The binder covered a surface of helices and adjoining loops on CutC, a PF03932 family protein from Bacilli, where charged side chains lay among nonpolar ones and exposed backbone.

Target sequence: MLEVIVQNPRDAYLAEKYGANRMEVVSAISEGGLTPSYGAIKEIVRASKLPAMMMIRPHSFSFVYDKAARIVMERDIELAKEVGVQGIVYGGITENGEIDQALLEKVIEWKGDLDLTFHRALEATKDIEASYQVLRTYGKDINQLLTSGGTANALDSLPRLKRWIQDSEAQPDSFQILVGSGVKPENIATFQATLNHSDYHVGSAAREANDFSKDILKEKIDILQQQINKD

Starting binder, an 81-residue minibinder with three helices: RRLSPRSRRRYERYRERYERQRARRRAAGLDDPAQRVRFFLEQYQRVARALAGGNGNDPELKRQYETFREALDDALAELRR

In silico complex, binder last:
Amino acid sequence: MLEVIVQNPRDAYLAEKYGANRMEVVSAISEGGLTPSYGAIKEIVRASKLPAMMMIRPHSFSFVYDKAARIVMERDIELAKEVGVQGIVYGGITENGEIDQALLEKVIEWKGDLDLTFHRALEATKDIEASYQVLRTYGKDINQLLTSGGTANALDSLPRLKRWIQDSEAQPDSFQILVGSGVKPENIATFQATLNHSDYHVGSAAREANDFSKDILKEKIDILQQQINKD
Amino acid sequence: RRLSPRSRRRYERYRERYERQRARRRAAGLDDPAQRVRFFLEQYQRVARALAGGNGNDPELKRQYETFREALDDALAELRR
């Protein structure tokens, strides 16, 4: 399963045409990806048959959310339930750098039967292994964990990623690992030599010149999929 | 050809997600081929008007025009099936 970041209807059409499996829909990619507008998500799901994962991230200042931000997140999740997305992407921490369990439980309640990806906010916690274990206690409510394994480039965390993938395979009713950050056509074979994994997330590396303002390229999707589907 | 047990579990999980996604899209009214044609026709016409209206050299509008023309053709072929 190859997930690509999309920002507009043309991205969404090209992702489908070129053989990606899922879209992560964001706005404001220069801020790391925020909640897309209602208009954007509506047009994107009309432009593509691919499953869409809607970002729920009201600001980029931190992954700590106050009461006003939580109300915005609740309203955005309510919209996600009506627009035909597969699920939502969320991550939140406390001021102390721990998983915000109270908010996570509210997000699980609000999302209902939508899928949930917990994103790289995990990597902003003070103790990533402890935080990972906290997320595992919600393993039936979280479908995937999007993570680099703790480093800026996931290639630097292959031992941890391999262990976490093994954990998910040993407990099939828990979340799966979605490997992201620094995954690209040029290095996917290196990932697979250690991980032999099925679930990858790619941003600008799927695009011409690795540039989010350029189109997704078929040849880049083909290289990624060839390595991901190699059994 | 038979899949390995690991590959079979991965296939089954992907299929389950796909079926849930299709159900959600149907509930939202998104799987109608005629509506998909209308959507891409509207996008194509919008871009064509912008190009004719004095923006004929805008490379972003040219890329959108080519994309939505192709998308419309694909949607029409799907509707005819």

Nothing was tested in the laboratory; all structures and effects on binding were computed. A script chose the replacements, and each candidate was compared with the parent sequence, meaning the best design up to that point.

For glutamine 21 to phenylalanine with glutamine 64 to aspartate, the model predicted improved binding. In helix 1, Phe21 gave up a hydrogen bond to the backbone of target Lys49 but extended its packing from Pro51 and Gln86 to Leu50 and Val85. In helix 3, Asp64 turned a packing contact with target Arg10 into a salt bridge. Either change could have supplied the gain, and both were carried forward.

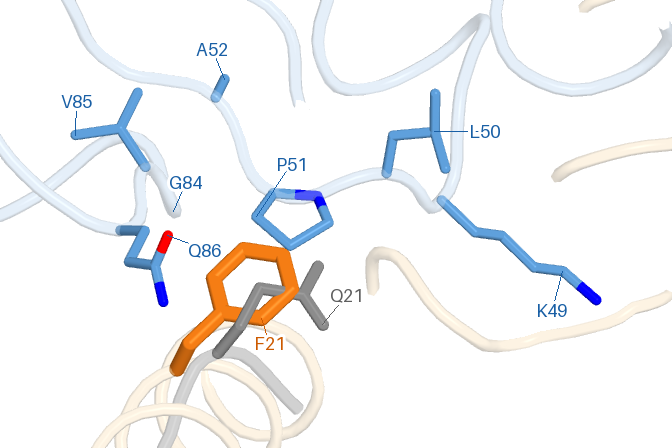
Glutamine 21 to phenylalanine near target Leu50, Pro51, Val85 and Gln86, with the old side chain gray, the new one orange and target residues blue. Only one of the repeated predictions is pictured each time, with dashes for its possible hydrogen bonds; the description keeps to bonds found in a majority of the models.

When arginine 22 to lysine and leucine 79 to alanine were applied, binding was expected to stay about level. Arg22, in helix 1, had only grazed target Lys49, and Lys22 made no lasting contact. Position 79, in helix 3, engaged the target in neither form. The parent sequence was retained.

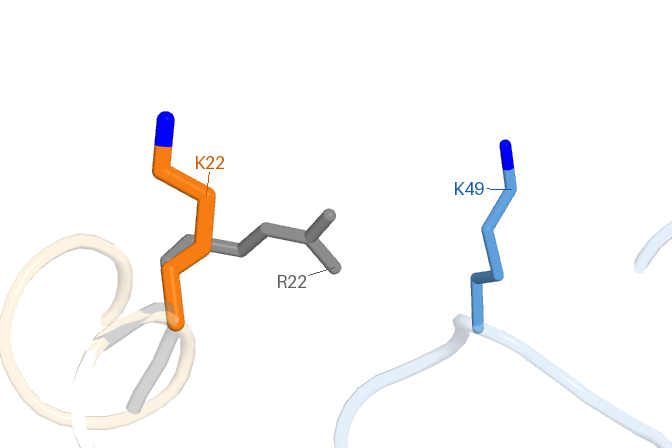
Arginine 22 to lysine beside target Lys49.

With alanine 28 to leucine, the modelled complex seemed more tightly bound. Alanine, late in helix 1, had made no stable contact, whereas leucine packed against target Val83. The longer side chain probably helped by reaching and covering this nonpolar spot. Leu28 entered the parent sequence.

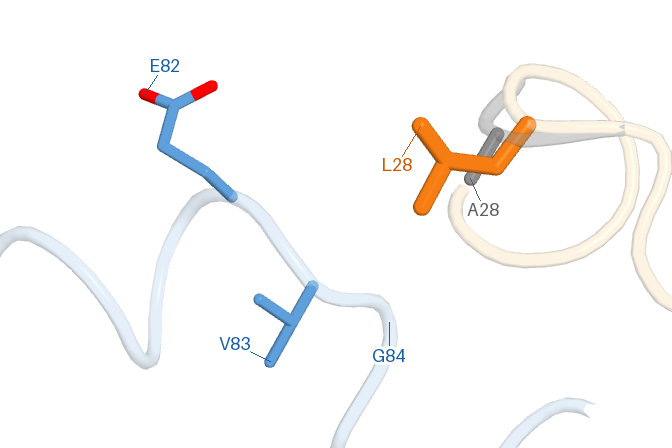
Alanine 28 to leucine beside target Glu82, Val83 and Gly84.

The prediction for leucine 28 to valine was impaired binding. Valine, one carbon shorter, only brushed target Glu82, Val83 and Gly84. The loss of firm packing against Val83 suggested that nonpolar character was insufficient without reach, and leucine was kept.

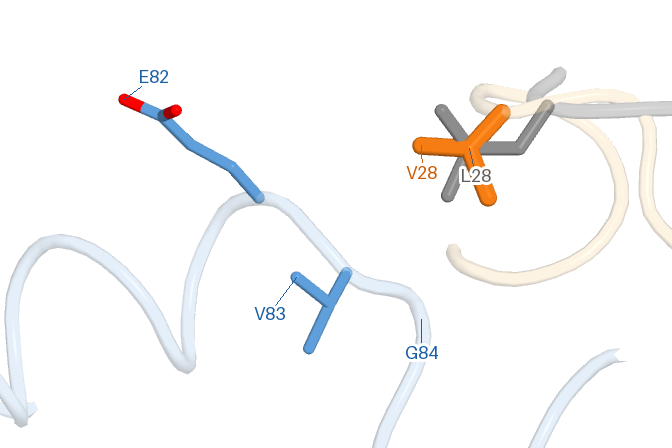
Leucine 28 to valine beside target Glu82, Val83 and Gly84.

Once arginine 24 to asparagine and leucine 30 to valine were introduced, computed binding fell sharply. Arg24, in helix 1, had hydrogen-bonded to the backbone of target Val85 and Gln86, which the shorter asparagine no longer engaged. In the following loop, Val30 kept leucine's contact with target Val45 but lost Arg46. The two effects could not be separated, and neither replacement was adopted.

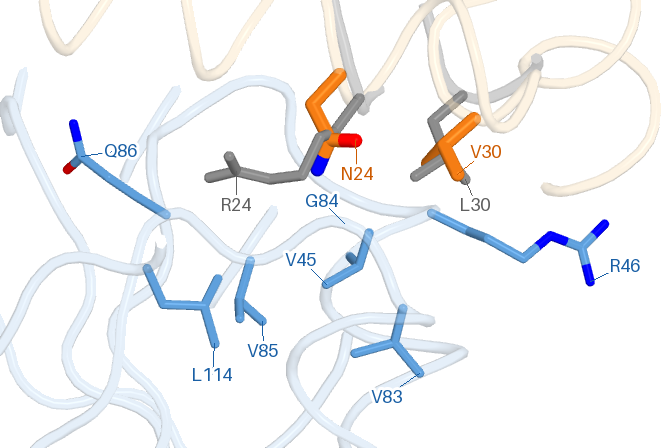
Leucine 30 to valine and arginine 24 to asparagine, with target Val45, Arg46, Val85 and Gln86.

With phenylalanine 21 to methionine and threonine 67 to valine, the predicted complex appeared tighter. Met21 still packed against target Pro51 and Gln86, though no longer Val85. Val67, in helix 3, touched target Arg10, Tyr13 and Leu14 just as threonine had. These contacts did not explain the gain, although exchanging a hydroxyl for a methyl group may have suited the nonpolar surroundings. Both replacements were carried forward.

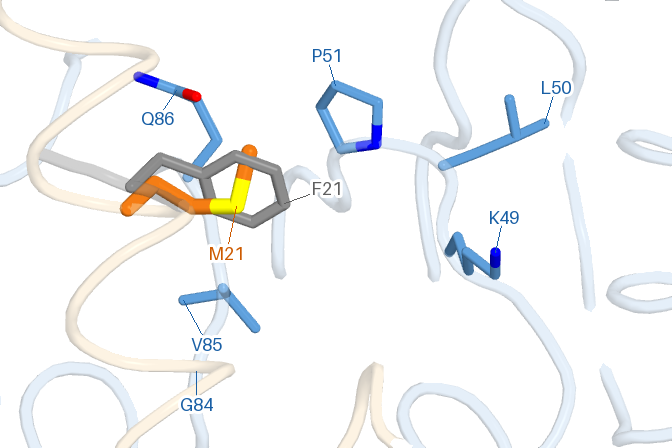
Phenylalanine 21 to methionine near target Pro51, Val85 and Gln86.

For leucine 28 to isoleucine, the model returned essentially unaltered binding. Isoleucine preserved the packing against target Val83. Because it branches near the backbone as valine does, valine's deficit more likely reflected length than branching. The parent sequence kept Leu28.

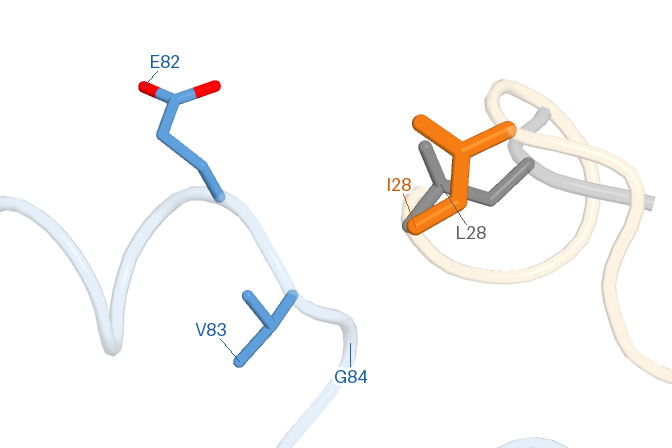
Leucine 28 to isoleucine beside target Glu82, Val83 and Gly84.

When aspartate 31 to arginine and glutamine 43 to glutamate were applied, binding was predicted to drop steeply. Loop position 31 remained in marginal contact with target Lys49 but now shared its positive charge. In helix 2, the new glutamate placed a negative charge near target Glu43, which glutamine had scarcely touched. Repulsion at either site was a plausible cause, and the candidate was set aside.

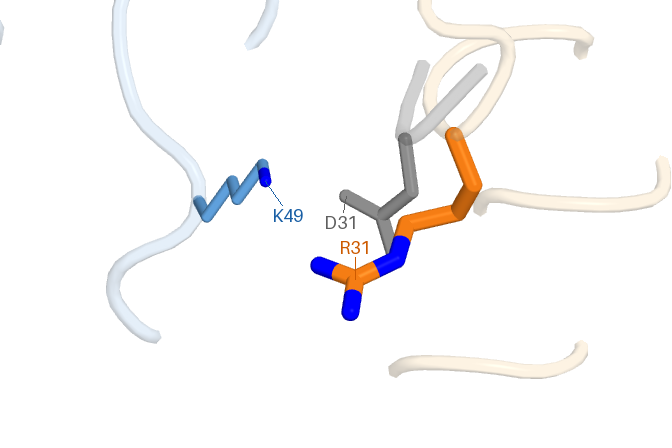
Aspartate 31 to arginine beside target Lys49.

With valine 67 to threonine and alanine 71 to leucine, both in helix 3, the computed complex seemed looser. Thr67 hydrogen-bonded to target Arg10 but lost Leu14, while Leu71 added target Ala47 to the existing Tyr13 contact. Binder Phe39 and Phe40 lost their packing against target Ala47 and Tyr13, respectively, so the leucine may have crowded helix 2, though its effect was not isolated. Neither replacement was kept.

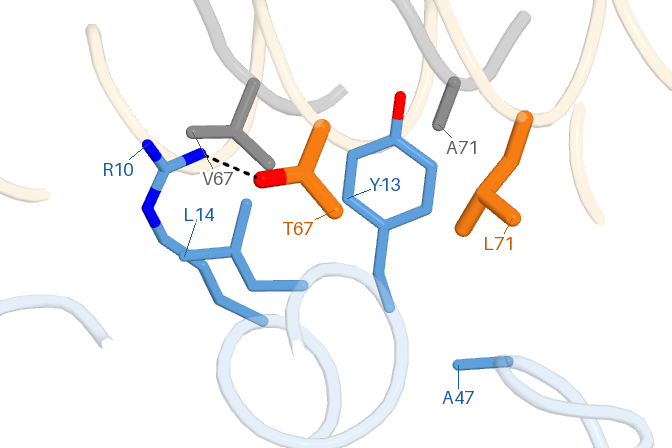
Valine 67 to threonine and alanine 71 to leucine, with target Arg10, Tyr13, Leu14 and Ala47.

Modelling of arginine 20 to glutamate with arginine 25 to tyrosine indicated greatly impaired binding. Position 20 lost only a faint contact with target Asp113. Further along helix 1, Arg25 had hydrogen-bonded to the backbone of target Val45 and Ser48 and lain against Lys49 and Gly84; tyrosine engaged only Gly84, by packing and a backbone hydrogen bond. Losing arginine's wider hold probably contributed, and the parent sequence stood.

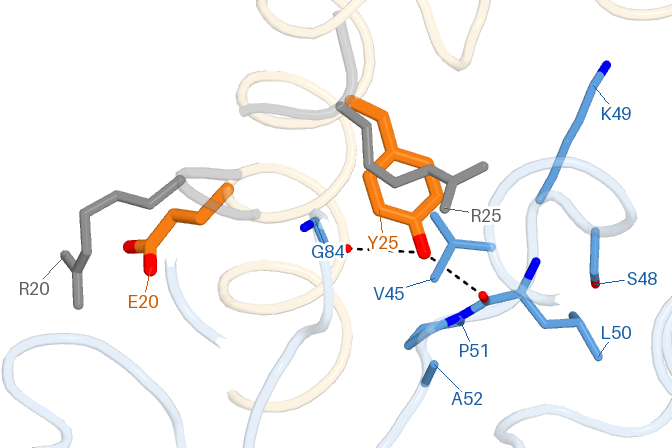
Arginine 25 to tyrosine and arginine 20 to glutamate, with target Val45, Ser48, Lys49 and Gly84.

On changing leucine 28 to aspartate, predicted binding declined markedly. Packing against target Val83 disappeared, leaving a glancing contact with Glu82. A short, charged side chain presumably covered the valine poorly and may also have been repelled by the glutamate. Leucine remained.

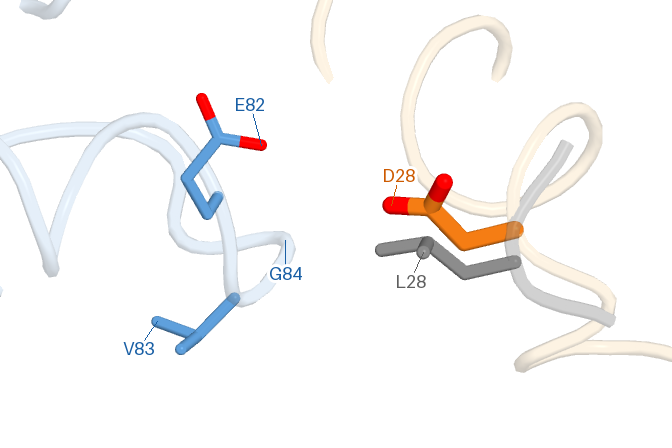
Leucine 28 to aspartate beside target Glu82, Val83 and Gly84.

With leucine 28 to asparagine and arginine 36 to lysine, the modelled complex looked far more loosely bound. Asn28 traded packing against target Val83 for a hydrogen bond to the Glu82 backbone. Lys36, in helix 2, retained the salt bridge to target Glu16 and shifted from Lys49 to Ser48. The result fitted a need for nonpolar reach at position 28, although lysine may have contributed. Both replacements were discarded.

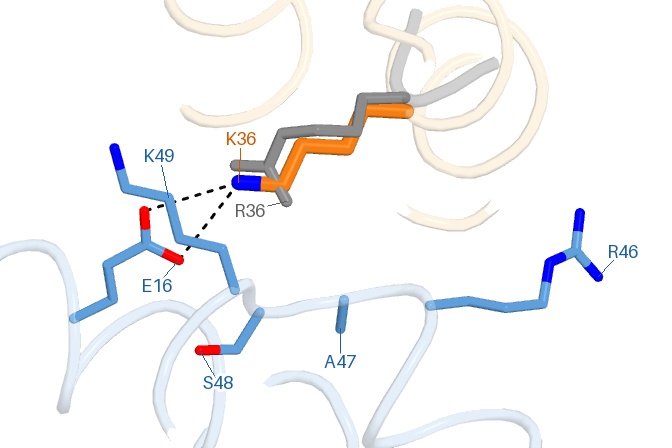
Arginine 36 to lysine near target Glu16, Ser48 and Lys49.

For arginine 36 to asparagine with aspartate 64 to tyrosine, the prediction was much weaker binding. Asn36 lost the salt bridge to target Glu16 and only skimmed Arg46 and Lys49. Tyr64 rested against target Arg10 without aspartate's charge pairing. Removing complementary charges likely accounted for the decline, in unknown shares, and the candidate was dropped.

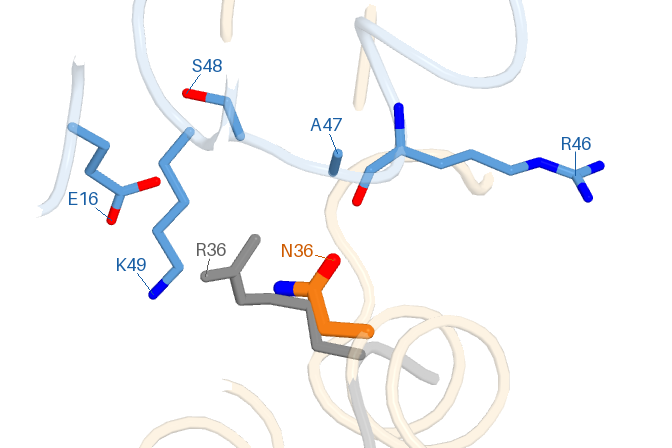
Arginine 36 to asparagine near target Glu16, Arg46 and Lys49.

When leucine 30 to tryptophan and phenylalanine 40 to tryptophan were applied, computed binding went down substantially. Trp30 kept target Arg46 but exchanged Val45 for Lys42. Trp40, in helix 2, added target Pro9 to Tyr13 and Ala47. Meanwhile binder Arg6 and Arg10 lost contacts with target Pro172 and Ser168, respectively, suggesting that the added bulk shifted the binder's seating. Neither tryptophan was retained.

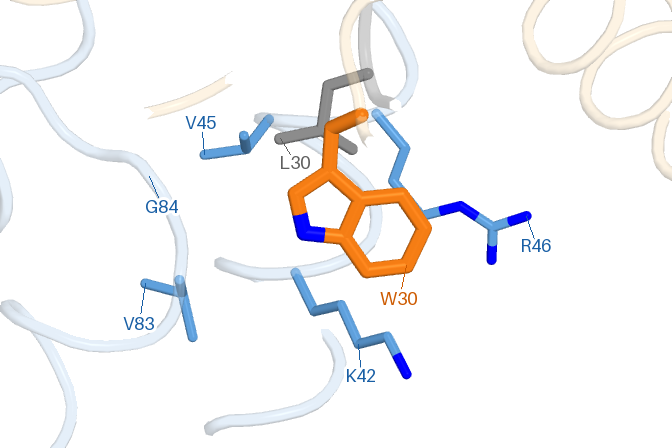
Leucine 30 to tryptophan near target Lys42, Val45 and Arg46.

With glycine 56 to alanine and asparagine 57 to glycine, the predicted complex seemed about as tightly bound as before. Both positions lay in the loop between helices 2 and 3 and made no persistent target contact before or after. The parent sequence was unchanged.

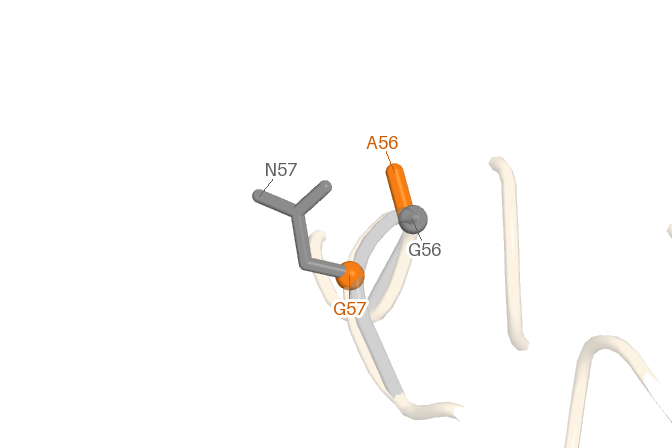
Glycine 56 to alanine and asparagine 57 to glycine, with no target residue near enough to draw.

For aspartate 64 to leucine with aspartate 74 to asparagine, the model indicated reduced binding. Leu64 packed against target Arg10 in place of a salt bridge. Asn74, also in helix 3, preserved the hydrogen bond to target Tyr13 but lost the salt bridge to Lys17. Charge therefore appeared to matter at one or both sites, and the aspartates were kept.

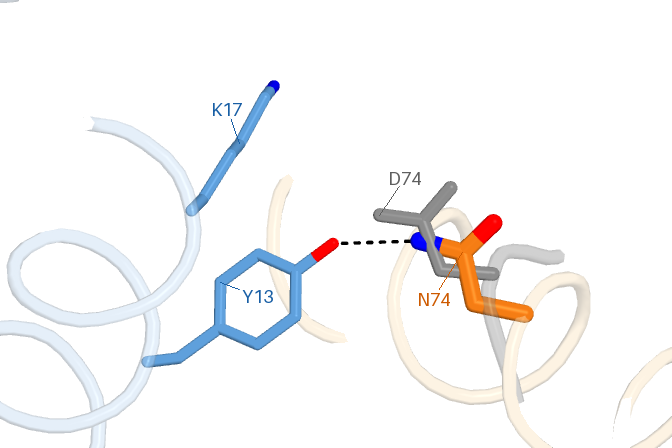
Aspartate 74 to asparagine beside target Tyr13 and Lys17.

The best design overall carried glutamine 21 to methionine, alanine 28 to leucine, glutamine 64 to aspartate and threonine 67 to valine. It was predicted to bind far better than the starting binder, and its interface was modelled with confidence.

Final sequence: RRLSPRSRRRYERYRERYERMRARRRALGLDDPAQRVRFFLEQYQRVARALAGGNGNDPELKRDYEVFREALDDALAELRR

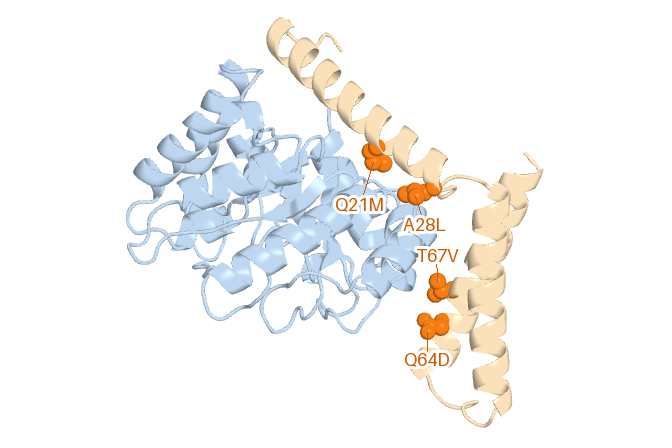
The final complex, with the target pale blue, the binder pale orange and side chains that differ from the start as orange spheres.

Taken together, the predictions favored moderately sized nonpolar side chains amid well-matched charges. The clearest preference, isolated by single replacements, was for leucine or isoleucine at binder position 28, long enough to reach target Val83. Evidence from paired replacements supported Met21 against target Pro51 and Gln86, Leu30 against Val45 and Arg46, Phe40 against Tyr13 and Ala47, and Val67 and a small Ala71 over Tyr13.

The favored polar contacts, also inferred from pairs, were arginines at binder positions 24 and 25 donating hydrogen bonds to target backbone, Arg36 opposite target Glu16, and Asp64 and Asp74 opposite target Arg10 and Lys17. The predictions disfavored short or polar side chains at binder position 28, along with candidates that removed those hydrogen bonds or salt bridges, added like charges near target Glu43 and Lys49, or placed tryptophan at both binder positions 30 and 40.